# Reshaping a minibinder for a HIT domain-containing protein

The target is a HIT domain-containing protein from Methylophilaceae.

Target sequence: MTSCTICNLIEGEIIWSDNIIRVVLLDHQDYKGYCRVELISHTKEMTDLDEALQFKVMRCVFKVEEVLKKIFSPEKINLASLGNKTPHIHWHVIPRFKEDPHFPNSHWGEKLREGMRQAISTKEKKDLIQLLSQSLGQ

Starting binder sequence: SKKEEIKNLKKNLKKAKKVHKAFLKKYKELKAADASEDDKEFYKWRIRNYERAIQAFEEQIKKLQ

A model of the two together, with the target as the first chain:
């Protein structure tokens, strides 16, 4: 249970927030641009939210995906909402590359290669934060 | 439990305030150095993001108390 540090703990930089949703950029060595869209309030399931909030969350997820595609030109974006260890609504938005350690498999699986470790550049981070601000407002 | 949730929120709030303070310091340095508008704007957005996050943490803690 010590791996449940994601629940209520922020493991990266908050790159956008309003009073309902935050977007966190993870400092991940293997997956640059890896974001989480996190509901601020403790709510277990998406269907525990009313429809307006469901749409607000998913709109945010889709806008993050759109921005990540523009900046990183990944092979694919993976979208996932799990939460067995952290039963608090959050969505992973993960740029995937053929060279990443797990492609074509889930990044939660066994590593297939070391990957081409590339940290997000200062320019990429500037663009990400700026485009998210323009796309989501606030 | 509520008590554990509040504890975690306060921990995250403290961390967010520390990051916010660091960004304010950096922004002040950039202004003093007459840095580019792009560099200054980058930190303006980071500061605003953390101000909104801090407000959200504080509101959530208030709701649970």
């Amino acid at each position: 249970m010590t791996s449940c540090t994601i629940c209520n703990l922020i493991e990266g930089e908050i790159i956008w927030s309003d009073n309902i949703i935050r977007v966190v950029l993870l400092d991940h060595q293997d997956y640059k641009g890896y974001c989480r869209v996190e509901l601020i309030s403790h709510t277990k399931e998406m269907t525990d939210l009313d429809e307006a909030l469901q749409f607000k969350v998913m709109r945010c997820v889709f806008k993050v995906e759109e921005v990540l595609k523009k900046i990183f030109s990944p092979e694919k974006i993976n979208l996932a909402s799990l939460g067995n260890k952290t039963p608090h609504i959050h969505w992973h938005v993960i740029p995937r590359f053929k060279e990443d350690p797990h492609f074509p498999n889930s990044h939660w699986g066994e590593k297939l290669r070391e990957g081409m470790r590339q940290a997000i550049s200062t320019k990429e981070k500037k663009d990400l934060i700026q485009l998210l601000s323009q796309s989501l407002g606030q | 439990s509520k008590k554990e949730e509040i504890k975690n929120l306060k921990k995250n709030l403290k961390k967010a305030k520390k990051v916010h303070k660091a960004f304010l310091k950096k922004y002040k340095e950039l202004k003093a150095a007459d840095a580019s508008e792009d560099d200054k704007e980058f930190y303006k957005w980071r500061i605003r993001n953390y101000e909104r996050a801090i407000q959200a943490f504080e509101e959530q803690i208030k709701k649970l108390q």

All structures and effects here come from computation, not from experiment.

## The binder's second helix and its partners

Problem: Do binder changes W45Q and R46Y bring stronger predicted binding than the starting design, the current lead?

Solution: No, predicted binding weakens greatly. In the lead, W45 rests on target I129 and S133, while R46 forms a salt bridge with target E13 and touches I129. Glutamine is smaller and tyrosine uncharged, so both interactions may suffer. The mutant has no reliable docked structure to check.

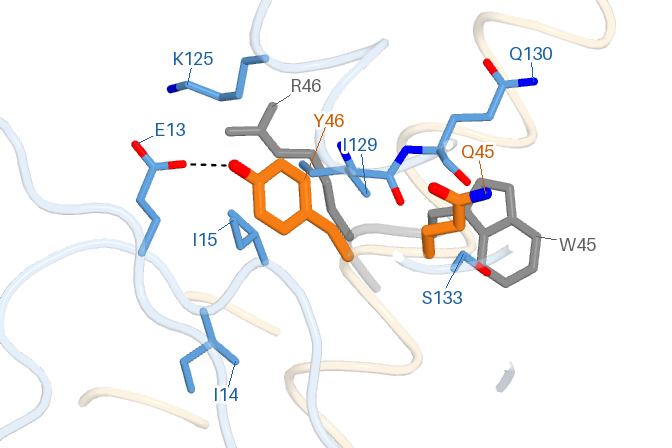
R46Y and W45Q near target E13, I129 and S133, with old side chains gray, new ones orange and target residues blue. Dashes in these pictures mark polar contacts in a single prediction; the text follows the consensus of the predictions, so the two can differ.

Problem: Up, down or flat: how do F23L, F42L and F57W affect predicted binding?

Solution: Down, sharply. Binder position 23 loses target E13. At 42, leucine keeps target K125 and K126 but trades I129 for T122, and W57 lies on I14 and I40 instead of I10. Losing two aromatic rings may contribute.

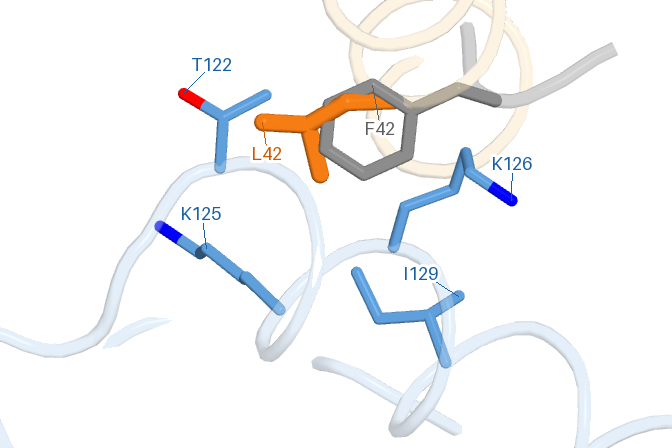
F42L beside target T122, K125, K126 and I129.

Problem: Do R46E, N49S and A53P improve the modelled fit to the target?

Solution: No, predicted binding is much worse, and the placement is uncertain. Binder E46 would face the like-charged target E13. Serine may not reach the target I15 backbone as N49 does, and proline could distort the helix where A53 meets target I14.

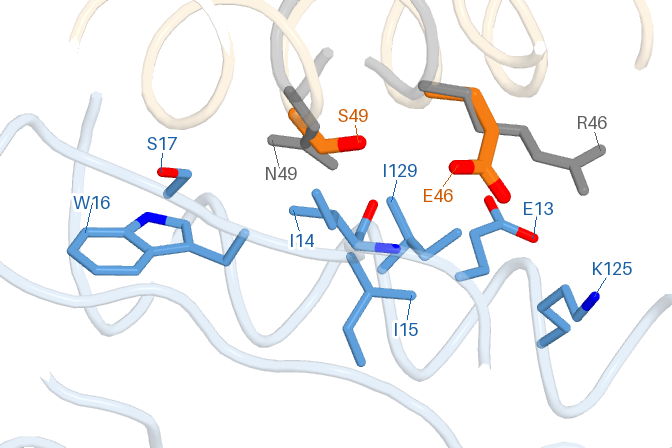
N49S and R46E, overlaid on the lead's pose, near target E13, I15 and W16.

Problem: How would binding shift if the binder took on R46L, R52L and E59Q?

Solution: It would likely weaken a great deal, and no dependable pose emerges. Leucines can replace neither R46's salt bridge to target E13 nor R52's hydrogen bond to the target Q138 backbone. Binder E59 only grazes target N19, making it a less likely cause.

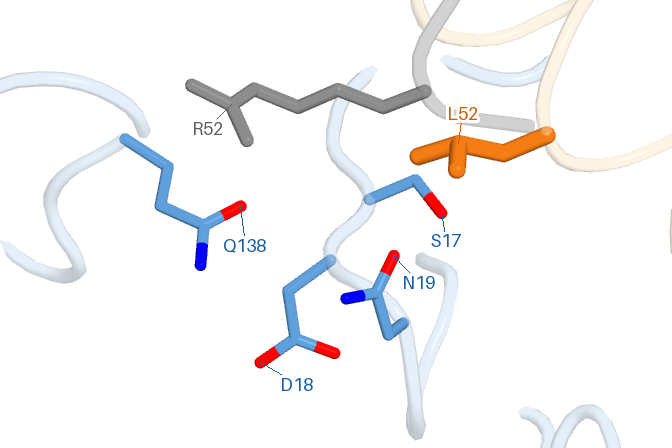
R52L near target S17 and Q138.

Problem: Before I order F42N, A53E and Q60R, are they expected to hurt binding?

Solution: Yes, predicted binding suffers badly. Binder N42 bonds to the target K126 backbone but gives up K125 and I129. E53 gains a hydrogen bond to target S17 and a salt bridge to R22, while position 60 stays peripheral. Binder N49 and Y50 also lose packing, so the new polar bonds apparently fail to compensate.

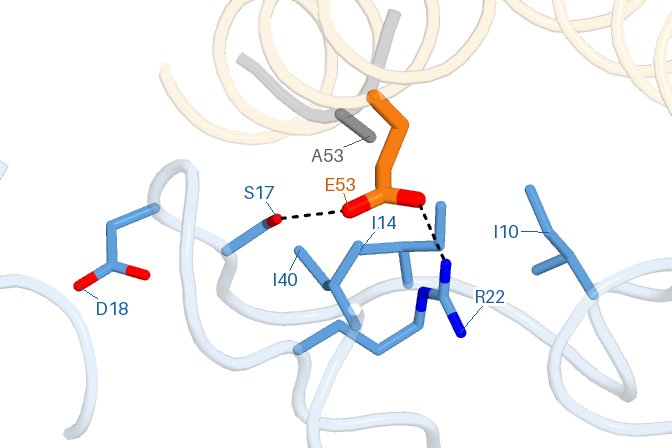
A53E near target I14, S17 and R22.

Problem: What do W45N and A56G do to predicted binding?

Solution: Nothing notable, and the lead stays. Binder N45 keeps target I129 but loses S133, and G56 has little contact left with target I40. Tryptophan's bulk therefore seems dispensable at 45.

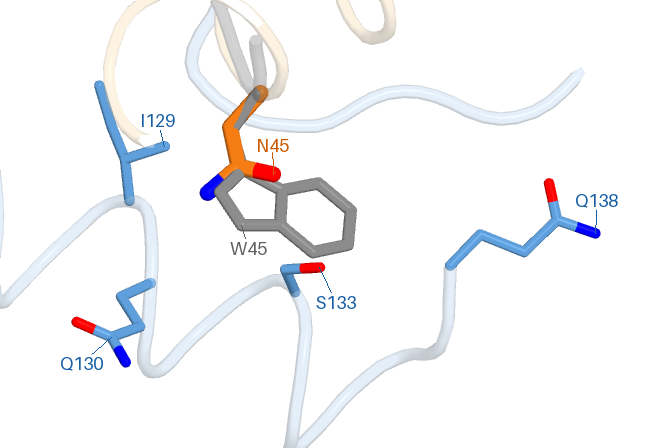
W45N beside target I129 and S133.

## Contacts across both binder helices

Problem: Do N8L, F23H and F42K give stronger predicted binding than the current lead?

Solution: No, it weakens severely, leaving no trustworthy pose. The first two changes alter first-helix residues that touch target N8 and E13. The third puts a positive charge where F42 lies against target K125 and K126, which could cause repulsion.

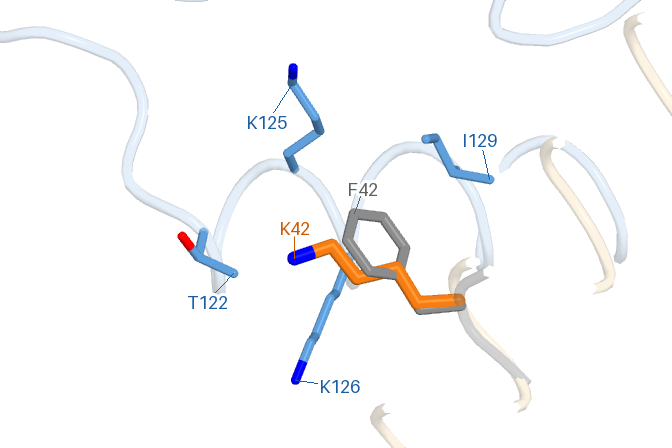
F42K, overlaid on the lead's pose, near target K125, K126 and I129.

Problem: Up, down or flat: where do R46I, Y50F and F57R send predicted binding?

Solution: Far down, with the docking unresolved. Isoleucine cannot pair with target E13, phenylalanine lacks the hydroxyl Y50 presumably uses to bond to the target I14 backbone, and arginine replaces a ring lying on target I10. Any of these could matter.

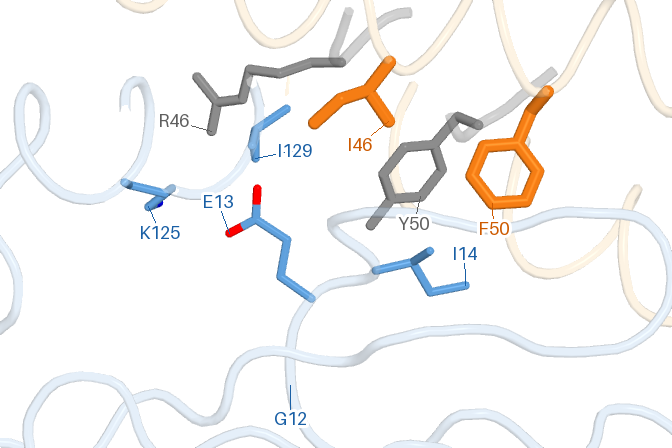
Y50F and R46I near target E13, I14 and I129.

Problem: Do A53S and F57Q improve modelled complementarity?

Solution: No, predicted binding is about unchanged, so neither is kept. Binder S53 is small enough to sit on target I14 as alanine does. Q57 leaves target I10 and just brushes R22, while new contacts elsewhere, such as binder Q60 on target S41, may offset that loss.

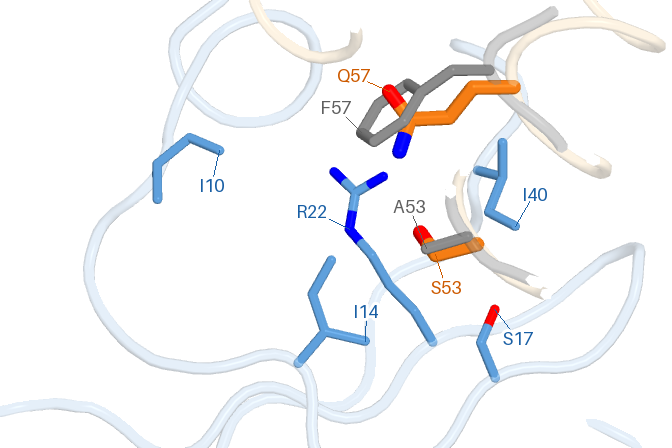
A53S and F57Q near target I10, I14 and R22.

Problem: How would binding shift with N12Y, N49Y and R52H?

Solution: It would probably fall steeply, and the mutant finds no convincing placement. In the lead, binder N12, N49 and R52 bond to the backbone of target N8, I15 and Q138, respectively. Rigid rings may be unable to reproduce that geometry.

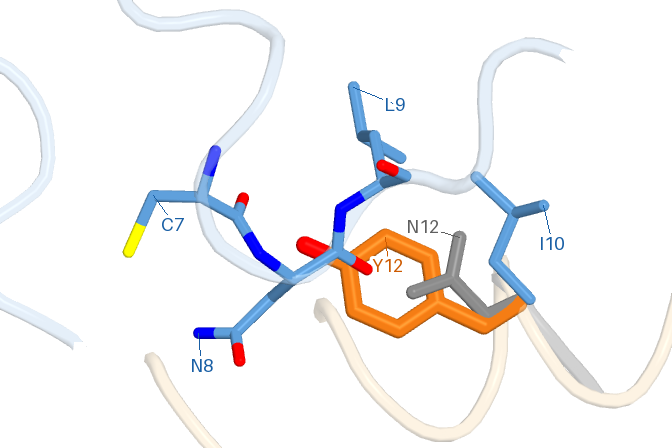
N12Y, overlaid on the lead's pose, near target N8 and L9.

Problem: Before I put W45I and E59D on the order sheet, do they hurt predicted binding?

Solution: No, they help, and this mutant becomes the current lead. Binder I45 keeps target I129 and S133 and adds Q130, while binder D38 gains a hydrogen bond to Q130. D59 makes no lasting contact. A compact hydrophobic group may sit better against the target helix, though neither change is tested alone.

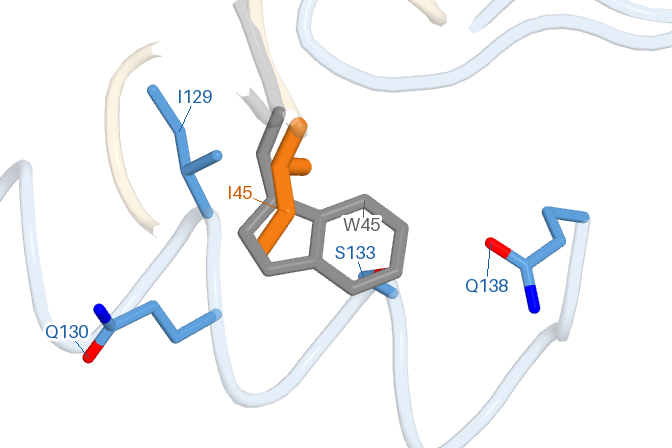
W45I against target I129, Q130 and S133.

## The target's N-terminal region and neighboring strand

Problem: What do N8E and F23A do to predicted binding?

Solution: They weaken it greatly. Binder E8 still touches target N8 but lacks the hydrogen bond that asparagine makes in the current lead, and A23 no longer reaches target E13. Binder N12 and K15 also lose backbone bonds, suggesting a looser first helix.

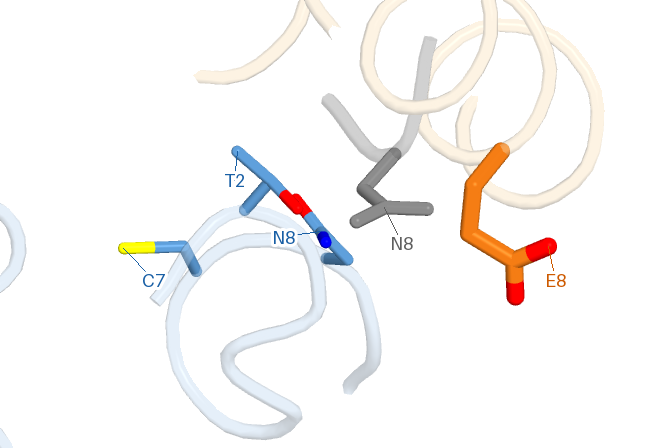
N8E near target C7 and N8.

Problem: Do D38E, N49D and Q60R bring stronger modelled binding than the current lead?

Solution: No, it is much weaker, and the binder shifts position. E38 keeps target Q130 but loses the K126 salt bridge. D49 and R60 lose bonds to the backbone of target I15 and I40. Unlike asparagine, aspartate cannot donate a side-chain hydrogen bond, which may explain the loss at I15.

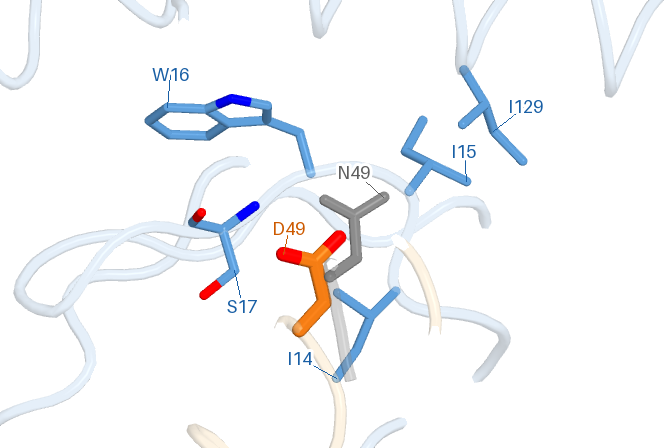
N49D near target I14, I15 and W16.

Problem: Up, down or flat: what is predicted for binding with E5L, N12Y and Y50Q?

Solution: Down, by a lot. Binder L5 loses a marginal contact. Y12 lies on target N8 and L9 without asparagine's bonds to the C7, N8 and I10 backbone. Q50 keeps the bond to target I14 but loses the ring's packing on E13 and I14, a plausible cost.

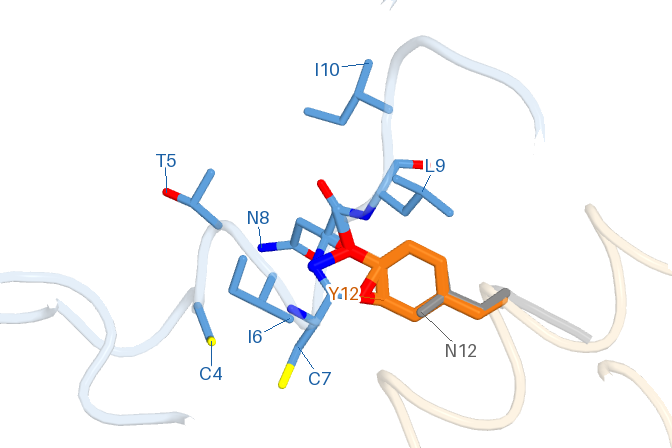
N12Y beside target C7, N8, L9 and I10.

Problem: Do N12L, F42Y and R52N improve the predicted fit?

Solution: Yes, modelled binding improves, and all three enter the current lead. Binder L12 packs on target N8 and L9 without asparagine's backbone bonds, so those appear dispensable. Y42 keeps a ring on target K126 and I129. N52 gives up target Q138 and bonds to the S17 backbone, and binder E5 now touches target M1. No single change can be credited.

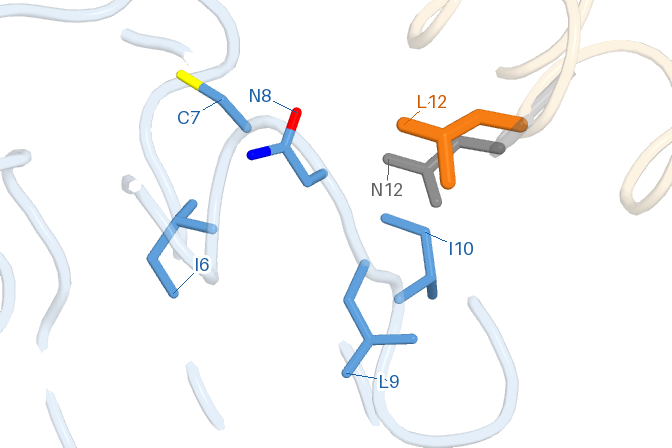
N12L beside target N8 and L9.

## The target's strand and C-terminal helix

Problem: How would binding shift if the current lead took on I45V and Y50Q?

Solution: It would likely drop heavily. The shorter binder V45 loses target Q130, and Q50 again keeps its bond to target I14 without packing on E13 or I14. Since position 45 earlier tolerates asparagine, the missing ring is the stronger suspect.

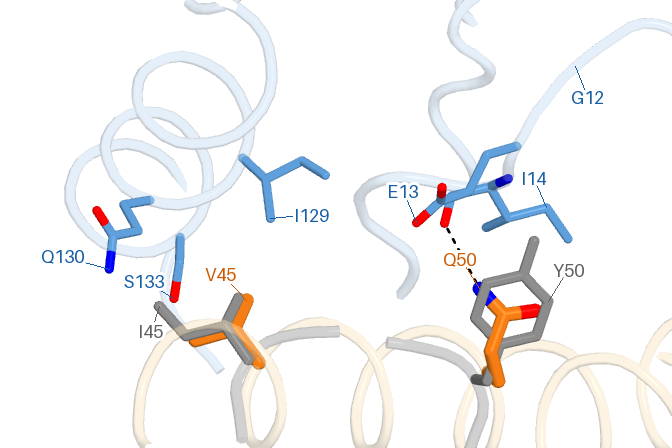
I45V and Y50Q near target E13, I14, I129 and Q130.

Problem: Before I order Y42T and N49D, are they predicted to hurt binding?

Solution: Yes, severely. Binder T42 still touches target K126 and I129 and adds a hydrogen bond to Q130, but offers less surface than a ring. D49 again leaves target I15, now for W16 and S17. Several first-helix contacts also vanish.

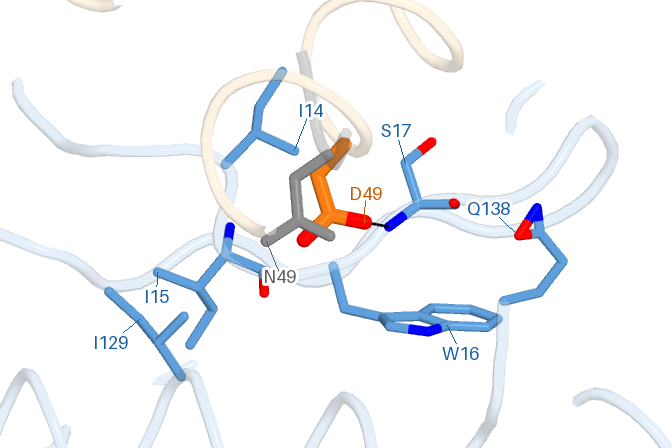
N49D near target I15, W16 and S17.

Problem: What do I45Q, A53P and D59E do to modelled binding?

Solution: They weaken it markedly. Binder Q45 loses target Q130 but bonds to S133 and the Q138 backbone. P53 still touches target I14, and position 59 stays out of contact. The contacts explain little, though proline may strain the helix, since binder N52 and Q60 lose packing on target S17 and I40.

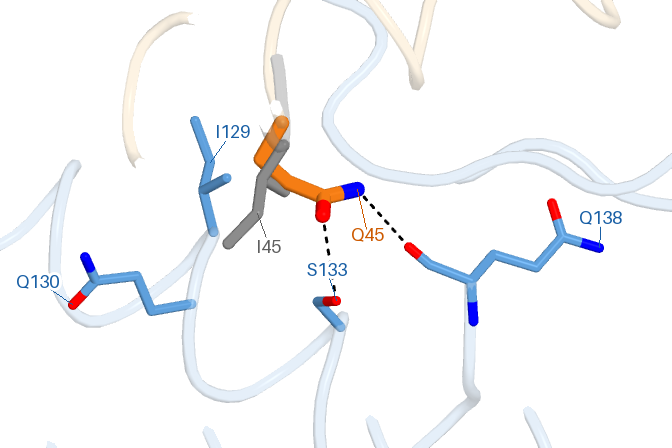
I45Q near target I129, S133 and Q138.

Problem: Do N8A and R46Q yield stronger predicted binding than the current lead?

Solution: No, it weakens greatly. Binder A8 loses the hydrogen bond to target N8. Q46 bonds to target E13 and the I14 backbone but cannot form a salt bridge, and binder D38 loses its links to target K126 and Q130. Arginine's charge may be worth having despite the nearby target K125.

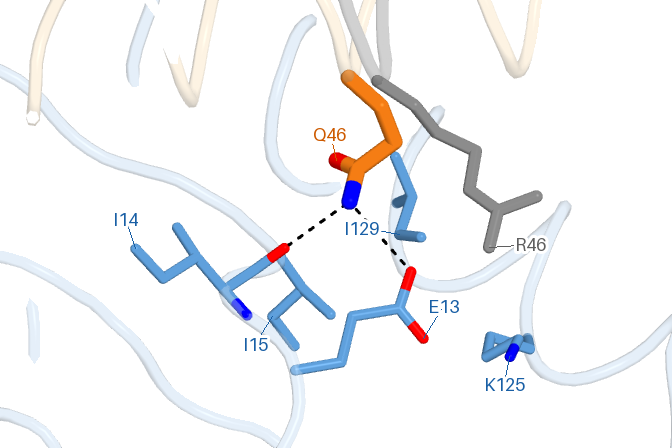
R46Q near target E13, I14 and K125.

## What the target asks of a binder

The best design carries N12L, F42Y, W45I, R52N and E59D. It has a confidently modelled interface and is predicted to bind far better than the start.

Final binder sequence: SKKEEIKNLKKLLKKAKKVHKAFLKKYKELKAADASEDDKEYYKIRIRNYENAIQAFEDQIKKLQ

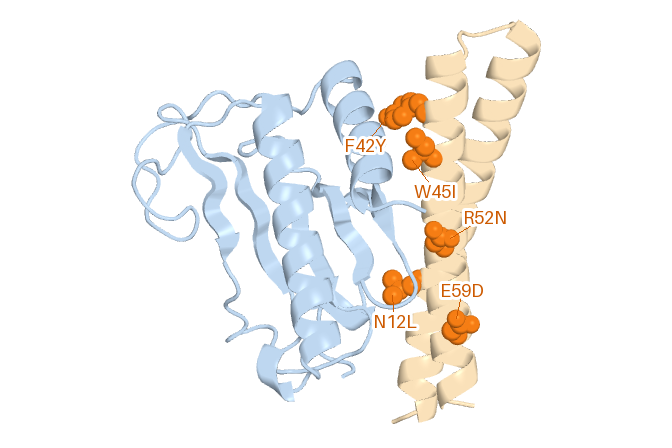
The final complex, with the target pale blue, the binder pale orange and side chains that differ from the start as orange spheres.

Every mutant combines changes, so preferences at single positions are inferences. Along the target's E13 to S17 strand, the predictions favor binder R46 for its salt bridge, N49 and N52 for backbone hydrogen bonds, Y50 for both packing and bonding, and a small residue at 53. Against the target's C-terminal helix, they favor an aromatic ring at binder 42, isoleucine at 45, and aspartates at 38 and 39 to pair with K126.

Elsewhere, they favor binder N8 and L12 against target N8 and L9, F23 on target E13, and Q60 at target I40. Binder positions 56, 57 and 59 appear to allow some variation.

The predictions argue against replacing binder R46, N49 or Y50, removing the ring at 23 or 42, and placing proline at 53 or tyrosine at 12. They also disfavor trading established packing for extra polar bonds.